Engineer: The target is a putative transcriptional regulator from Cyanophyceae, or possibly one domain of it.

Target sequence: MAKKQDGGVIILSATEEDILTVIWGHSQGVYGLDILNRINKANKETNRREIGVGSLYPALKRMEQQGLVTARWGEEALGEESGGARRRYYAISADGEQALIATQQYRQQLSLSPIFANT

Starting minibinder: SEEVEEEIRILIRIFRILRAIQQTVISMMQRIRRRSAEDDEAGIASRRSLLTMFMIITRILQAIMRRIKELQQ

A model of the two together, with the target as the first chain:
Amino acid sequence: MAKKQDGGVIILSATEEDILTVIWGHSQGVYGLDILNRINKANKETNRREIGVGSLYPALKRMEQQGLVTARWGEEALGEESGGARRRYYAISADGEQALIATQQYRQQLSLSPIFANT
Amino acid sequence: SEEVEEEIRILIRIFRILRAIQQTVISMMQRIRRRSAEDDEAGIASRRSLLTMFMIITRILQAIMRRIKELQQ
């Protein structure tokens, strides 16, 4: 198990990156089921396996505990539009912004063609 | 072909300029984060606008790399 020692940058898993990208794209906040549906629509369109609530919600909990997202309970009126349940809305934090940037730069560096390197 | 080589040279130049801009965007976000209270609405809005710019630039850089790869086939 590798451990980053000097206040290292968080590099997101593919699933965490997908989740945080959806959350970033919905700046007013987005709830868990909407995140799930958006990821699975994209996965279906690219012939990738769908993810389930058993993958999504533990990841959201971990990301909240890590400070990558903030969460709040929604103020839905008595349930008519939401199906009767209050929704938990997620937003990206400053730390989440940094993790998303670092992860995308890391993956870009891995794919960088030699013609861009100074070698 | 000369046309293909020219397109690749132009794309590499654009790529380098956009990467430099992207690094500036990252630096600006870090400065705002250090100077602003966590609940400062102006700071939050500025960082979100800059993150959007970062994401757009990232997608353009990816498209440039794809195009160069296609031209080299």

Analyst: Nothing here is measured in an assay; all structures and effects on binding are a model's predictions.

Engineer: What does M55I/M65H do in the binder's second helix?

Analyst: It is expected to reduce affinity, so the starting sequence remains the baseline. M55 lies against the target's W24, L100 and Q104, whereas the shorter isoleucine reaches only W24. H65 keeps methionine's contact with target F116, adds L112 and hydrogen bonds to the S111 backbone. Lost packing at 55 may outweigh those gains, but the replacements aren't separated.

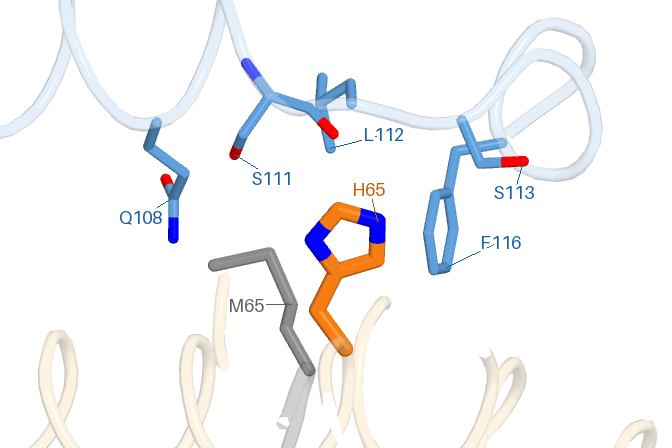
M65H near target S111, L112 and F116, with the old side chain gray, the new one orange and target residues blue. Throughout, dashed lines are the polar contacts of just the one model drawn; the text goes by what most predictions agree on, which may be fewer bonds.

Engineer: And V25A, in the first helix?

Analyst: Expected affinity is about the same. Neither side chain makes lasting contact with the target, and the baseline keeps valine.

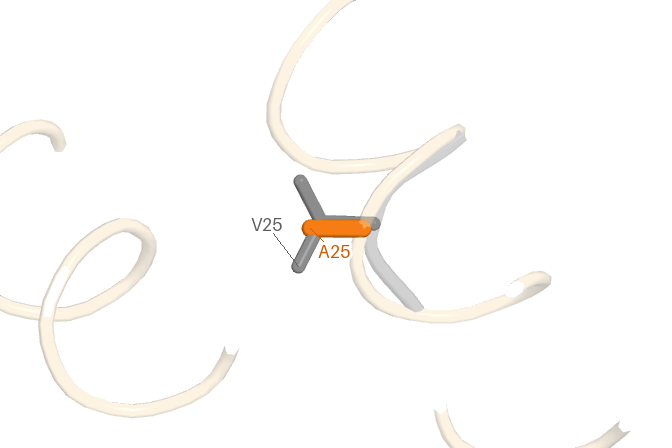
V25A, with no target residue close enough to draw.

Engineer: How about R33F/Q72M?

Analyst: This pair is expected to reduce affinity. Binder R33 forms a salt bridge with target D95 and a hydrogen bond to Q98. Phenylalanine rests against A94 and Q98 but can make neither bond, a plausible cost. Position 72 only grazes target I115 either way, while binder I12 loses target F116.

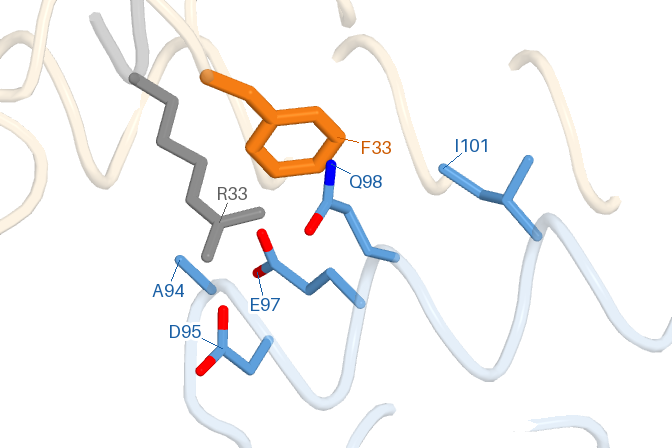
R33F beside target A94, D95 and Q98.

Engineer: What happens with I26V/R31E?

Analyst: The design is expected to enhance affinity and becomes the baseline. The smaller V26 stays against target I101 but gives up Q105, and position 31 has no persistent target contact before or after. Elsewhere, binder R48 gains a hydrogen bond to the backbone of target W24, while binder T52 loses touch with that residue. These shifts don't clearly explain the gain, and neither replacement can be credited alone.

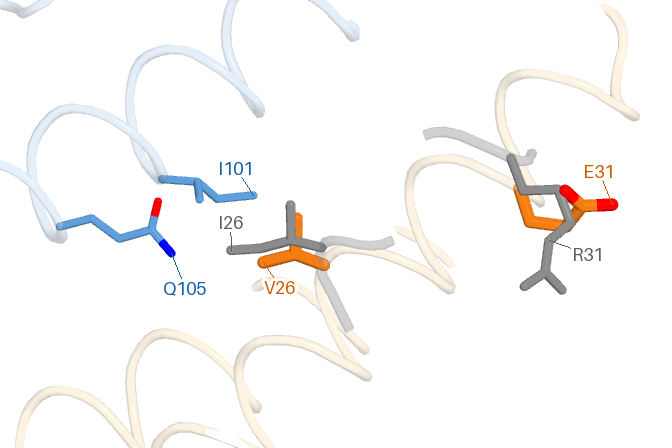
I26V/R31E, with target I101 and Q105.

Engineer: What about R48W on that baseline?

Analyst: It is expected to reduce affinity sharply. Arginine hydrogen bonds to the backbone of target W24 and G25 and lies against the loop residue S27. Tryptophan retains the W24 bond and S27 contact but loses G25. That seems a small change for such a drop, so arginine's charge and flexibility may matter too.

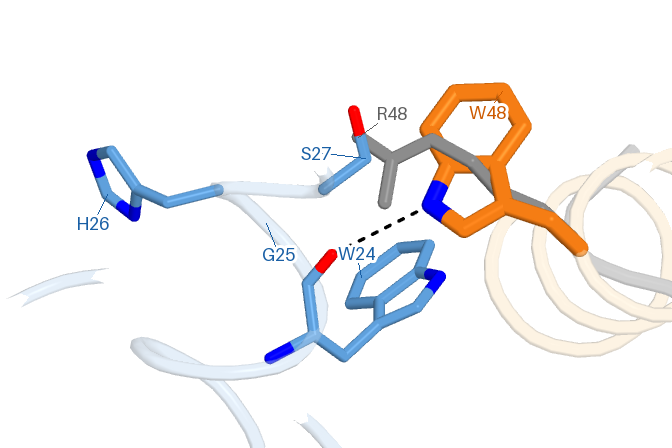
R48W near target W24, G25 and S27.

Engineer: Does I68L make a difference?

Analyst: Affinity is expected to hold steady. Both isomers offer a hydrophobic surface to the ring of target F116, which appears to accept either shape. The baseline keeps isoleucine.

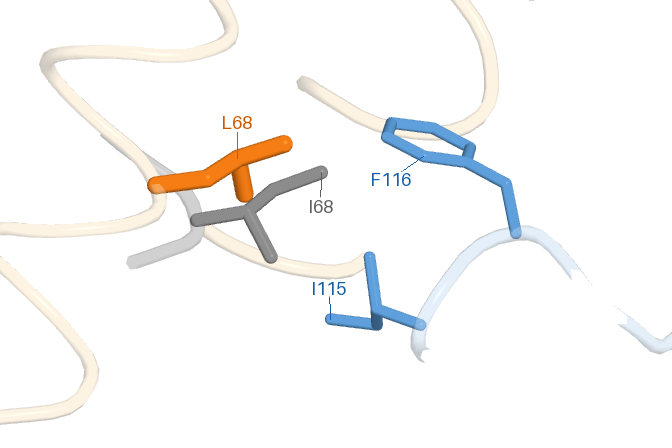
I68L beside target I115 and F116.

Engineer: And R19Q?

Analyst: Little change in affinity is expected, so it isn't adopted. Arginine only brushes target Q108 and L112, and glutamine only Q108, so there is apparently little to lose.

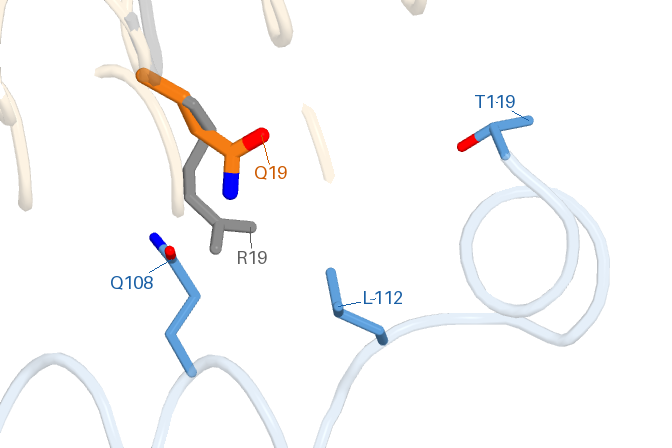
R19Q near target Q108, L112 and T119.

Engineer: How does R33A/F54H fare?

Analyst: Together they are expected to reduce affinity. Alanine gives up the bonds to target D95 and Q98 and scarcely reaches A94. Binder F54 spreads across target I101, Q104 and Q105, whereas the smaller, more polar histidine keeps I101 and hydrogen bonds to Q104 but loses Q105. New hydrogen bonds from binder R16 and Q30 apparently don't compensate. Either replacement could be responsible.

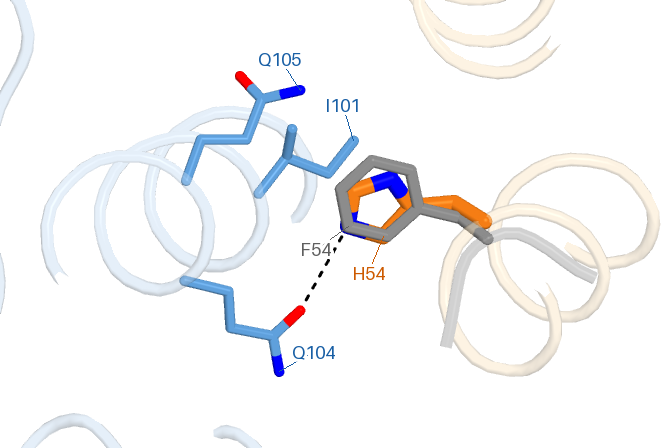
F54H beside target I101, Q104 and Q105.

Engineer: What does L61Q do?

Analyst: This replacement is expected to enhance affinity, and it joins I26V/R31E in the baseline. Leucine simply leans on target Q108, while glutamine hydrogen bonds to it, probably a better match for that polar amide. Binder F15 also comes into contact with Q108.

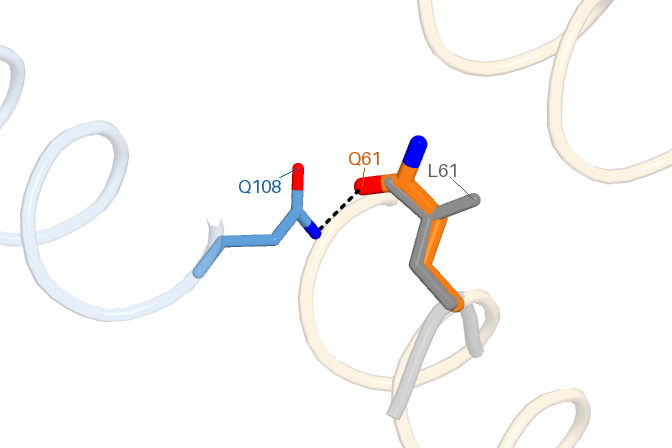
L61Q next to target Q108.

Engineer: And the same replacement at 51, L51Q?

Analyst: Here it is expected to reduce affinity greatly. Leucine nestles among target W24, E97 and I101. With glutamine, the model finds no reliable placement for the binder, so new contacts can't be described. A polar amide probably fits poorly against the nonpolar surfaces of W24 and I101.

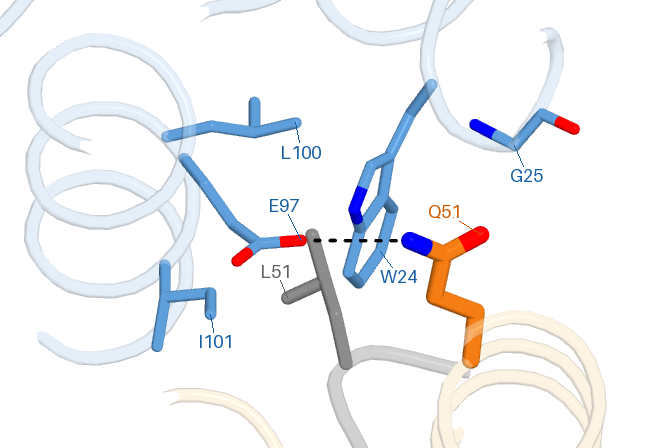
L51Q among target W24, E97 and I101.

Engineer: What comes of S46G/K69R?

Analyst: Expected affinity stays roughly level, and the baseline stands. Both positions are in the binder's second helix, and neither engages the target consistently, before or after.

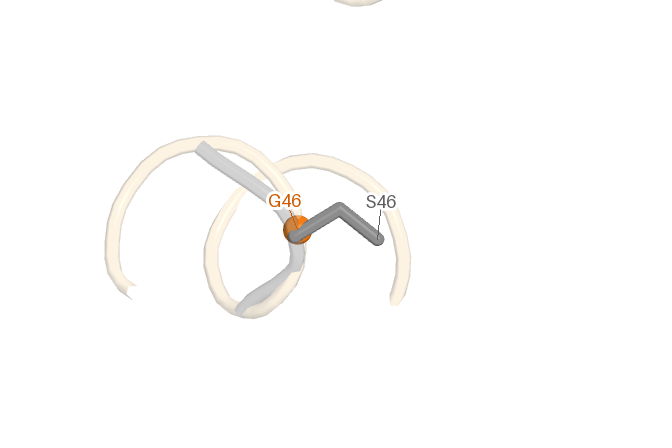
S46G, with no target residue near enough to show.

Engineer: How about R48Y/L51N?

Analyst: That design is expected to reduce affinity severely. It removes the arginine that bonds to target W24's backbone and the leucine beside its ring, and the predicted arrangement becomes too uncertain to interpret. Other single replacements at each position already fare poorly, so both may contribute.

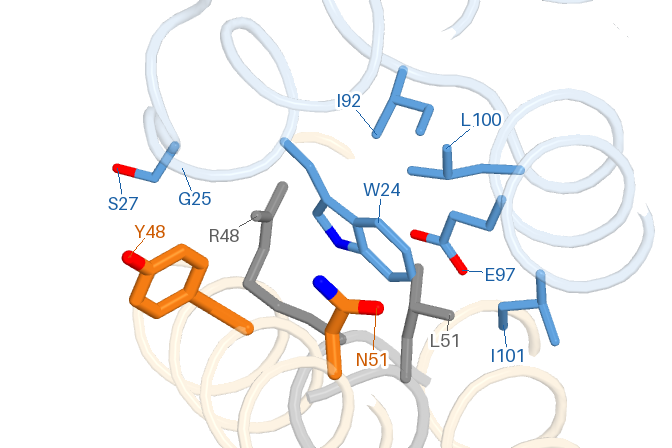
L51N/R48Y, with target W24, S27, E97 and I101.

Engineer: And Q62N?

Analyst: It is expected to leave affinity much as it is. Glutamine has no stable target contact, and asparagine just skims target Q108. Binder M65 picks up target L112 without evident benefit, and the baseline keeps Q62.

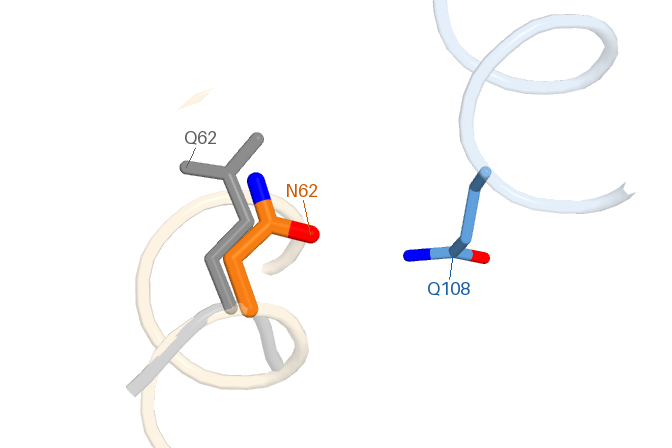
Q62N near target Q108.

Engineer: What does K69R do by itself?

Analyst: No real shift in affinity is expected. The positive charge is preserved, and neither side chain settles against the target. Binder R19 gains a hydrogen bond to target Q108, but the baseline stays.

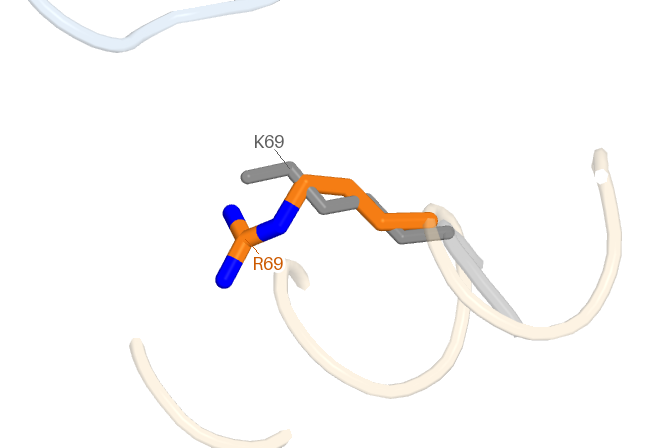
K69R, with no target residue within drawing range.

Engineer: What about I12T/L51F?

Analyst: The combination is expected to reduce affinity. Binder I12 touches target I115, F116 and T119, while the smaller, polar threonine keeps only F116. F51 retains leucine's partners and adds target I92 and L100, but binder R48 loses its hold on target W24 and S27. The larger ring may displace its neighbors, though the loss at 12 could also account for the result.

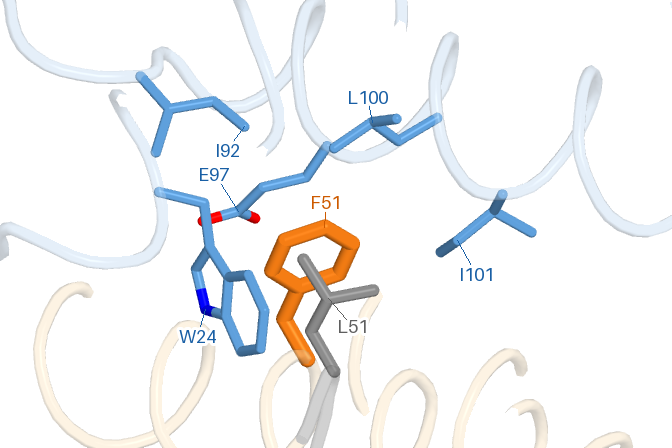
L51F among target W24, I92, E97, L100 and I101.

Engineer: And R48F/F54Y?

Analyst: They are expected to reduce affinity by a wide margin. F48 touches target W24 but loses the backbone hydrogen bond and the S27 contact. Y54 keeps target I101 and hydrogen bonds to Q105, but loses Q104. The drop resembles that of R48W, which points toward position 48 without clearing tyrosine.

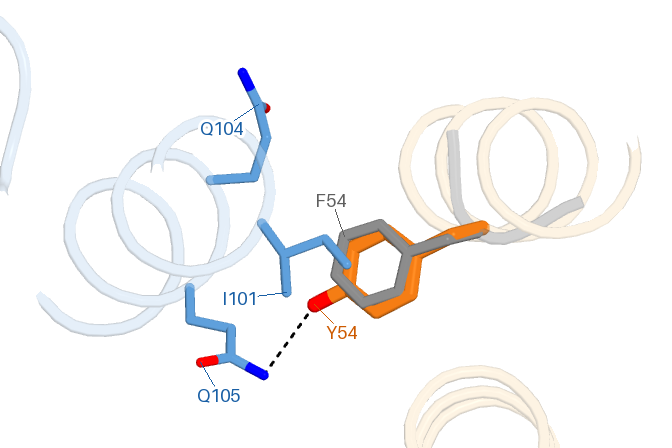
F54Y beside target I101, Q104 and Q105.

Engineer: Which design is best overall?

Analyst: The one carrying I26V/R31E/L61Q. It is expected to enhance affinity greatly over the start, and its interface is predicted with confidence.

Final minibinder: SEEVEEEIRILIRIFRILRAIQQTVVSMMQEIRRRSAEDDEAGIASRRSLLTMFMIITRIQQAIMRRIKELQQ

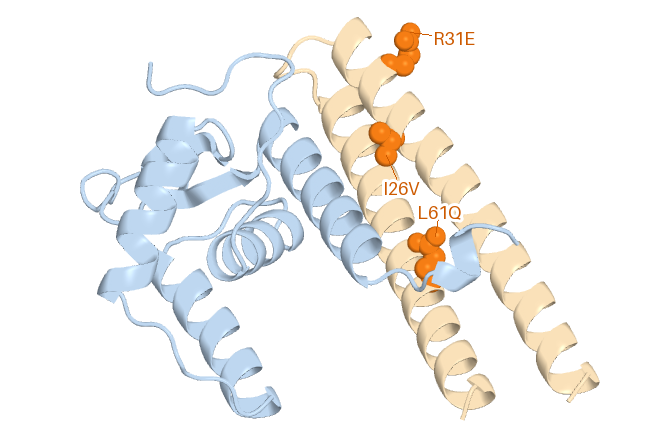
The final complex, with the target pale blue, the binder pale orange and side chains that differ from the start as orange spheres.

Engineer: So what does this target want from a binder?

Analyst: The predictions favor a hydrophobic center, with binder L51, F54, M55, V26 and M29 covering the target's helical surface around W24 and I101. Binder I12, F15, M65 and I68 cover a second patch around target F116, where leucine serves equally at 68.

Around these, they favor matched polar partners: binder R48 for the backbone of target W24, R33 for D95, R47 for E97, R16 for the backbone of F116 and T119, and Q61 for Q108. Binder positions 19, 25, 46, 62 and 69 tolerate the replacements tried.

Above all, the predictions argue against polar side chains at 51 and aromatic ones at 48. Replacing I12, R33, F54 or M55 also looks unfavorable, though that evidence comes only from paired replacements.